# Side-chain swaps in a minibinder against a Herbaspirillum ASCH domain

A tryptophan, set beside a tyrosine in a helix, marked the site examined on an ASCH domain-containing protein from Herbaspirillum. The binder was a helical minibinder of 92 residues. All structures and binding outcomes were predicted by computer, and none was measured.

Target sequence: MSILVLNLKRIYFDSIRIGTKGEEYRLCTPYWQKRLAGRDYDAIEIRLGYPANHELEKIMLFAWHGYRRTKLTHPHFGPEEVEVYAIDLSERLS

Starting binder: MSEIRRRAYRAAKRLIRAVERIEDSGPRLLEDPEVREVMEIMEDLANEKGSFEIPLREINDLKYDMLDILSKGEGASRKLEKLRRDMFPELQ

Co-folded model of the target and the binder:
Amino acid sequence: MSILVLNLKRIYFDSIRIGTKGEEYRLCTPYWQKRLAGRDYDAIEIRLGYPANHELEKIMLFAWHGYRRTKLTHPHFGPEEVEVYAIDLSERLS
Amino acid sequence: MSEIRRRAYRAAKRLIRAVERIEDSGPRLLEDPEVREVMEIMEDLANEKGSFEIPLREINDLKYDMLDILSKGEGASRKLEKLRRDMFPELQ
């Protein structure tokens, strides 16, 4: 079983929990390329910080449906678009 | 490249040096004062104003990967070096 683990701050964790957006963005870097490209995970585990295993309320499980590449602009990066991976979080399992 | 990203790179290099000095001395890397200081720097960087931004999410990811490597202890300096290269390919 292979699981993609993402440790998030409360703000991001909470917005995923309430379901207002179905994607998680990361920059297209070699780090993320190695973790995403060609990988066929069984699930995605979203964690609030670094919880203990018994803190189940701080852990969400999502089905792995892959990712897409897209471009966005952000003031921090200047006026130019940057490429991001958009990880699909549309189907929560638990 | 952002200033926060450059600061994280320098912190990663400092962490690697600290771990290389001590990793053969015992299993408690997270108790070393220099390691703890670097991890506090990483916490500060991950909580920098504007923490909703994608670059700060990347720093947060790095911080947690560092914590995982340090807590397991085995091969820590080698794993941290690989993490640094993967996260900062433009910097050597």

Each round made one or more swaps in the template, meaning the best binder up to that point, and was compared with it.

## Binder helices and adjoining loops

The starting design could not be placed reliably on the target, so what its residues touched was unknown.

Round 1 combined N47→W + D68→I, putting hydrophobic side chains in place of polar ones in helices 2 and 3. Predicted binding was reduced. The placement stayed uncertain, and the effects of the two swaps could not be separated.

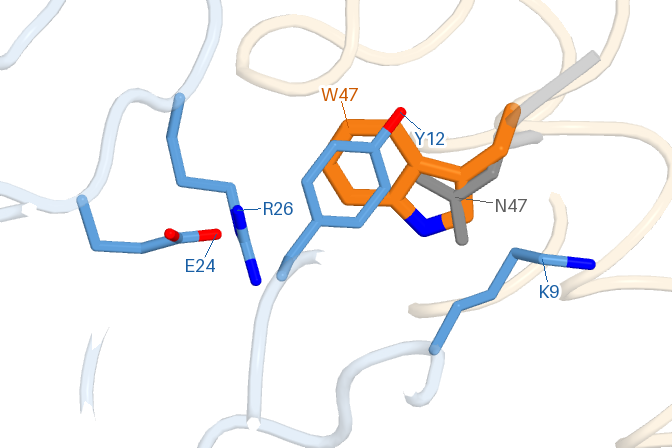
N47→W with the old binder overlaid on the new pose, showing the old side chain in gray, the new one in orange and target K9, Y12, E24 and R26 in blue. Only one of the repeated predictions is pictured each time, with dashes for its possible hydrogen bonds; some don't hold up in repeat predictions, and the text doesn't count them.

Round 2, E58→R + Y64→E, reversed one charge on helix 3 and replaced an aromatic ring with an acid. The pair reduced predicted binding, leaving no dependable contacts to explain why.

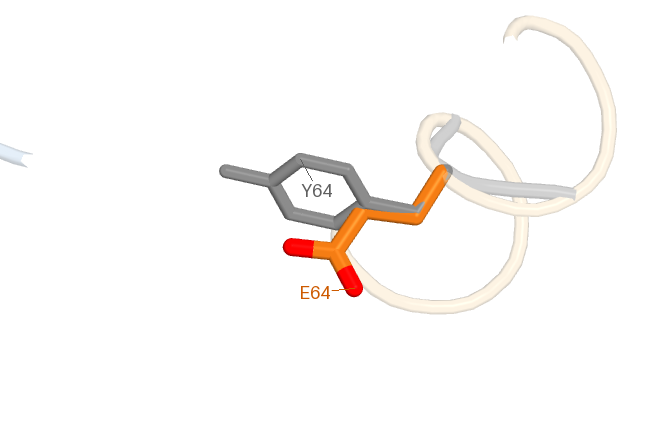
Y64→E, with the old binder overlaid on the new pose and no target residue near enough to draw.

In round 3, P89→F exchanged a loop proline near the C-terminus for an aromatic residue. Predicted binding was reduced, and the modelled complex was too uncertain to suggest a cause.

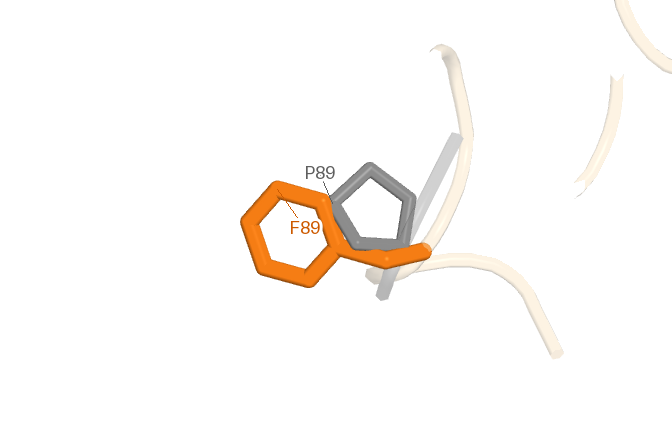
P89→F, with the old binder superimposed on the new pose and no target residue within drawing range.

Round 4 paired S2→N + D86→F, a mild polar change in helix 1 and an acid-to-aromatic change in helix 4. This reduced predicted binding. No reliable binding mode emerged, and either swap could have been responsible.

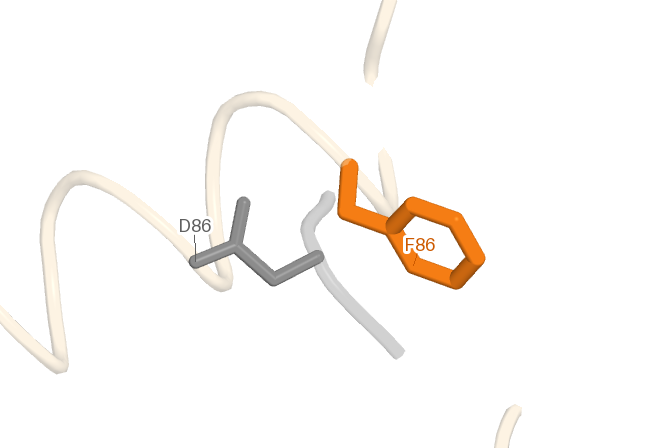
D86→F, with the old binder laid over the new pose and no target residue close enough to show.

Round 5 returned to the terminal loop with P89→R. Predicted binding was essentially unchanged, and the template was retained. Arginine appeared better tolerated there than phenylalanine, although it did not settle the binder's position.

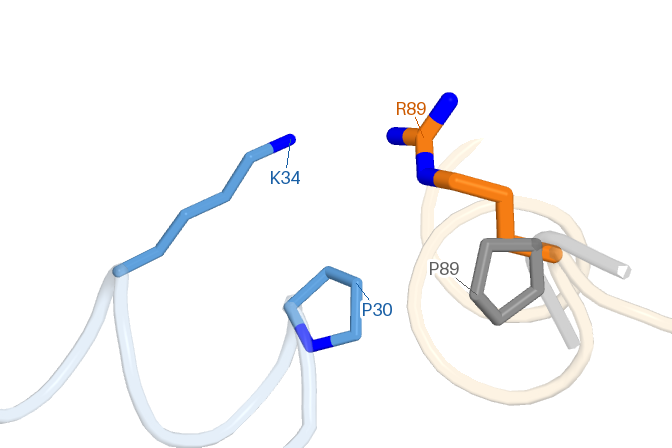
P89→R, shown with target P30 and K34.

In round 6, F52→Y + E58→A added a hydroxyl to a loop aromatic and trimmed an acid on helix 3. The result was reduced predicted binding, again without trustworthy contacts to interpret.

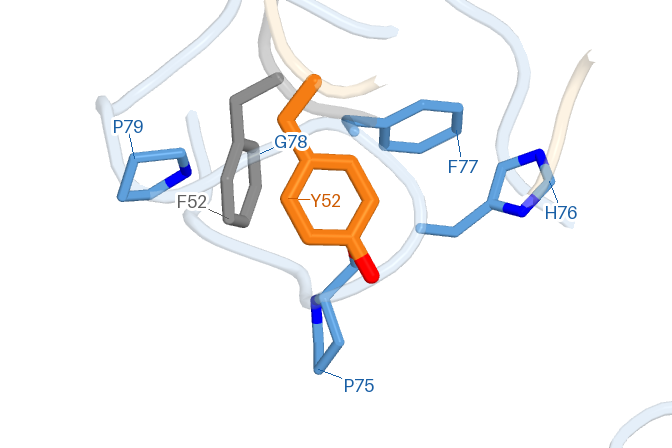
F52→Y near target P75, H76, F77, G78 and P79, with the old binder overlaid on the new pose.

Round 7, I54→A + E58→M, shortened a branched hydrophobic residue and made the same acidic position nonpolar. Predicted binding was reduced, and the pose remained unresolved. Every variant lacking binder E58 had fared worse, but each carried a second swap, so the glutamate's own role was not established.

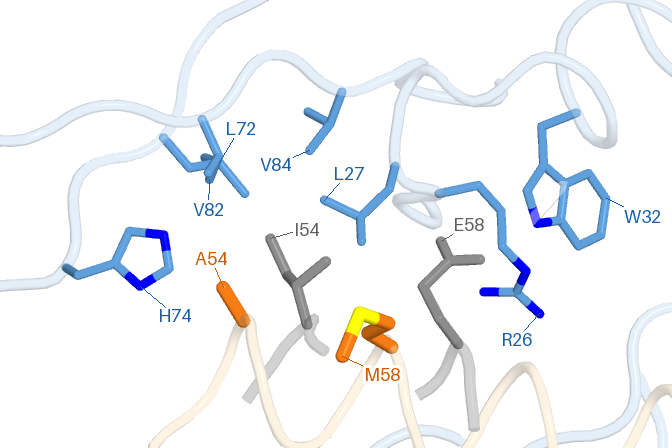
I54→A + E58→M, shown with target R26, L27, W32, L72, H74, V82 and V84.

Round 8 made the single swap D61→N, removing a charge from helix 3 while nearly preserving the side chain's shape. It reduced predicted binding. The carboxylate therefore probably mattered, although no partner could be identified in these uncertain complexes.

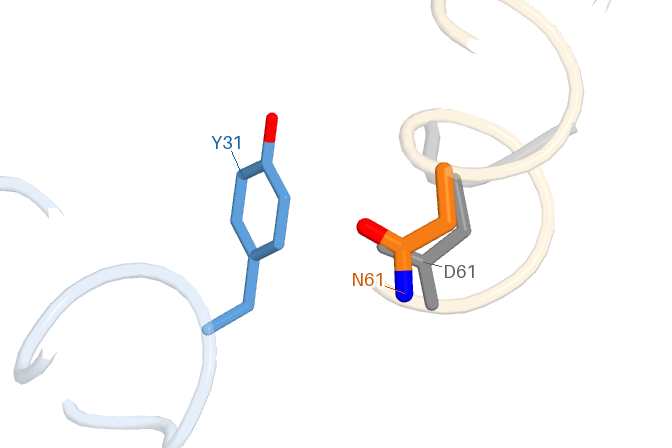
D61→N near target Y31, with the old binder superimposed on the new pose.

Round 9 replaced an acid farther along helix 3 with an aromatic ring, D68→F. Predicted binding was reduced, with the placement still unclear. As in round 1, a hydrophobic residue here accompanied a loss, suggesting a preference for the small polar side chain.

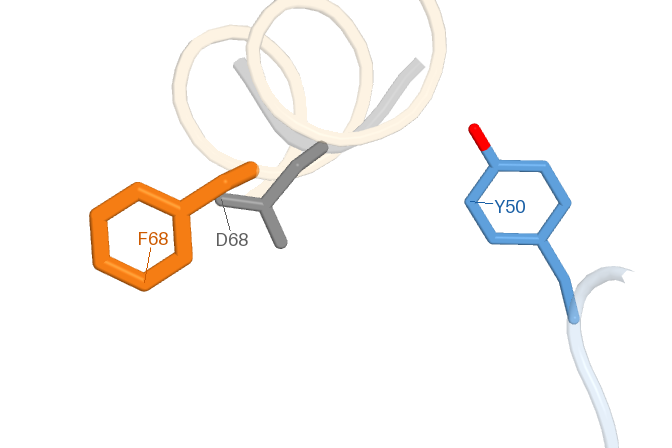
D68→F, shown with target Y50.

## The start of helix 3 and the preceding loop

Round 10 introduced P55→Y into the still unaltered starting design, where the proline had no assignable contacts. Predicted binding was greatly improved, and this variant became the template. The binder now took a defined position, with its Y55 resting against target L27. The ring plausibly supplied a nonpolar surface suited to that leucine. Removing proline also restored a backbone amide hydrogen and may have let the start of helix 3 adopt a better fit; the swap could not distinguish these explanations.

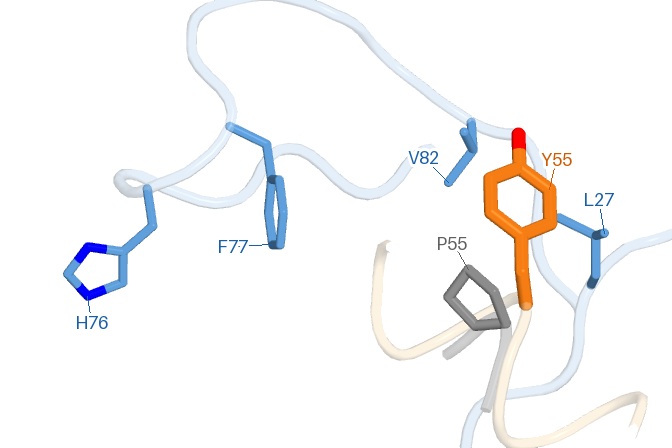
P55→Y, shown with target L27, H76, F77 and V82.

Round 11 combined S51→V + R57→K. Binder S51, in the loop, had no persistent contact. Binder R57 formed a salt bridge with target E24 and a hydrogen bond to the backbone of target Y25, while lying near the target's positively charged K21 and R26. Predicted binding was improved, and both swaps were carried forward with Y55.

The new K57 kept the salt bridge and the like-charged neighbors, lost the backbone hydrogen bond, and packed against target Y12 and R26. Binder V51 only grazed target F77. The slimmer lysine may have fitted this charged patch better than arginine, but neither swap was tested alone.

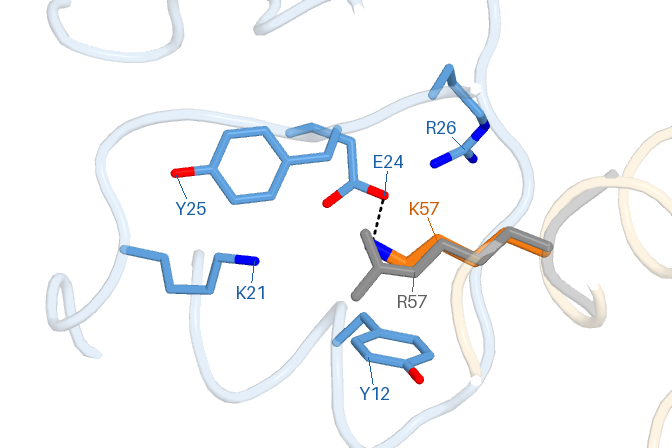
R57→K, shown with target Y12, K21, E24, Y25 and R26.

Round 12 tested F52→S + K82→E. Binder F52 lay against target H74, F77 and V82, while binder K82 in helix 4 sat near the like charge of target K34. Predicted binding was about unchanged, so neither swap was kept.

The serine only brushed target H74 and F77, the glutamate found no steady partner, and binder D65, L83 and D86 gained packing against target Y31. Relief of charge repulsion and the new packing may have offset the loss of the ring, or both swaps may have mattered little.

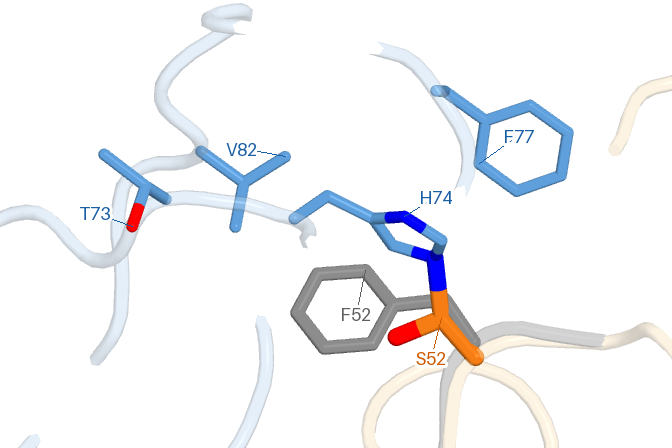
F52→S, shown with target T73, H74, F77 and V82.

## Both ends of helix 3 and the C-terminal loop

In round 13, L67→A shortened a leucine that packed against target Y50. Predicted binding was reduced. The alanine made no lasting contact, and neighboring binder D68 also lost its packing on that tyrosine. Binder D65 and L83 gained packing against target Y31, and binder D86 formed a backbone-to-backbone hydrogen bond with it. These gains apparently did not compensate for uncovering the ring of target Y50.

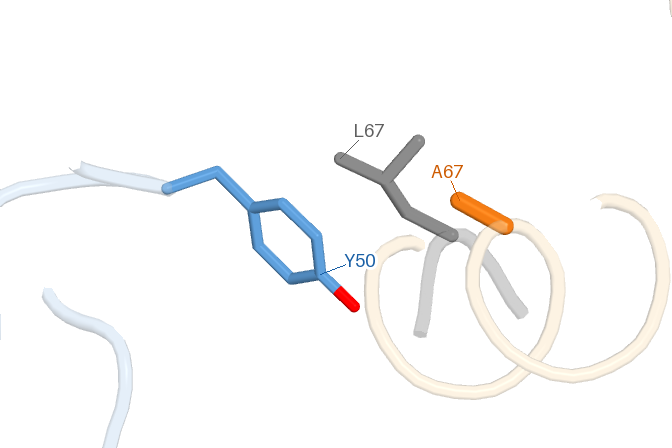
L67→A, shown with target Y50.

Round 14, P89→T, altered a proline that made only glancing contact with target P30. It left predicted binding roughly unchanged and was not adopted. The threonine's contact was equally marginal, consistent with a peripheral position, though this did not explain the earlier loss with phenylalanine.

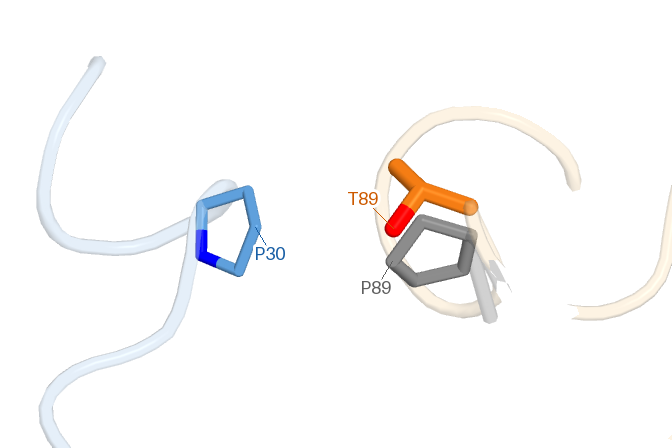
P89→T, shown with target P30.

Round 15 applied D68→W to an aspartate that both hydrogen-bonded to and packed against target Y50. The swap reduced predicted binding. Tryptophan still lay against the tyrosine, but the hydrogen bond disappeared, as did the packing from binder L67. A bulky replacement probably sacrificed the polar interaction and disturbed its neighbor, a reading compatible with the phenylalanine and isoleucine variants.

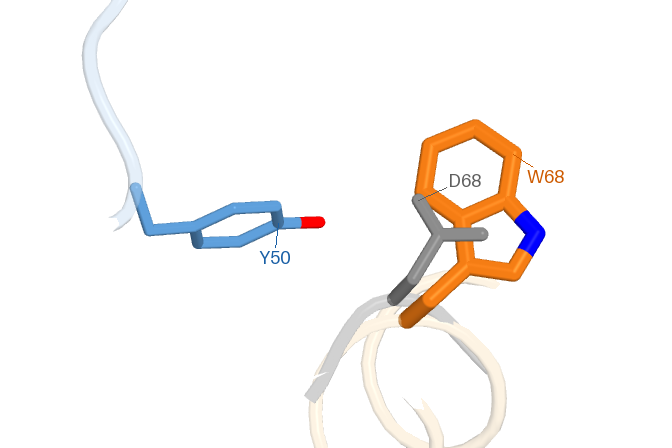
D68→W, shown with target Y50.

In round 16, I54→P replaced an isoleucine nestled against target Y25, R26, L27 and V84. Predicted binding was effectively unchanged, and the template stood. Proline retained only the contact with target L27, while binder F52 gained packing against target T73. Proline is often tolerated in the first turn of a helix, which, with the added loop contact, may have cushioned the loss. The earlier alanine variant had fared worse, but it also carried E58→M on a different template.

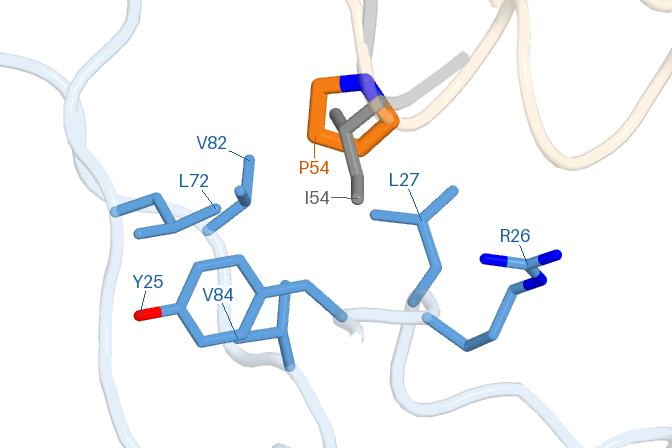
I54→P, shown with target Y25, R26, L27, L72, V82 and V84.

## The whole interface

The best design was the template from round 11, carrying S51→V + P55→Y + R57→K. Its predicted binding was greatly improved over the start, and its interface was modelled with confidence.

Final binder: MSEIRRRAYRAAKRLIRAVERIEDSGPRLLEDPEVREVMEIMEDLANEKGVFEIYLKEINDLKYDMLDILSKGEGASRKLEKLRRDMFPELQ

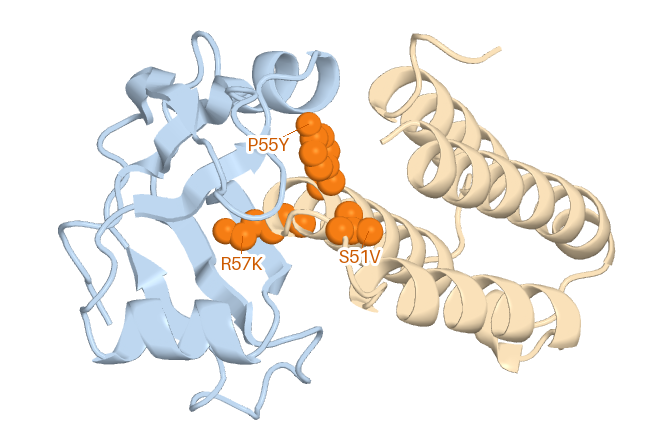
The whole final complex, with the target in pale blue, the binder in pale orange and side chains that differ from the start as orange spheres.

The predictions favored an interface carried by binder helix 3, with nonpolar packing at both ends and charged residues between them. The clearest preference was for tyrosine over proline at binder position 55, where it joined I54 and E58 around target L27. Nearby, binder F52 covered target H74, F77 and V82, although variants with less packing at position 52 or 54 were tolerated.

In the middle of the helix, the favored design placed lysine at position 57 opposite target E24, a choice tested only together with valine at 51. Position 61 favored an acid: binder D61 formed a salt bridge with target R26 and a hydrogen bond with target W32, which offered a likely reason for the loss with asparagine. At the far end, target Y50 was best served by leucine at 67 and a hydrogen-bonding aspartate at 68, alongside binder Y64. Helix 4 added a salt bridge from D86 to target K34 and packing from M87 on target Y31, neither tested in isolation.

The predictions argued against neutralizing binder D61, shortening L67 or placing bulky hydrophobic residues at 68. They also gave no support to adding aromatic rings indiscriminately, since of all those introduced, only the tyrosine facing target L27 improved predicted binding.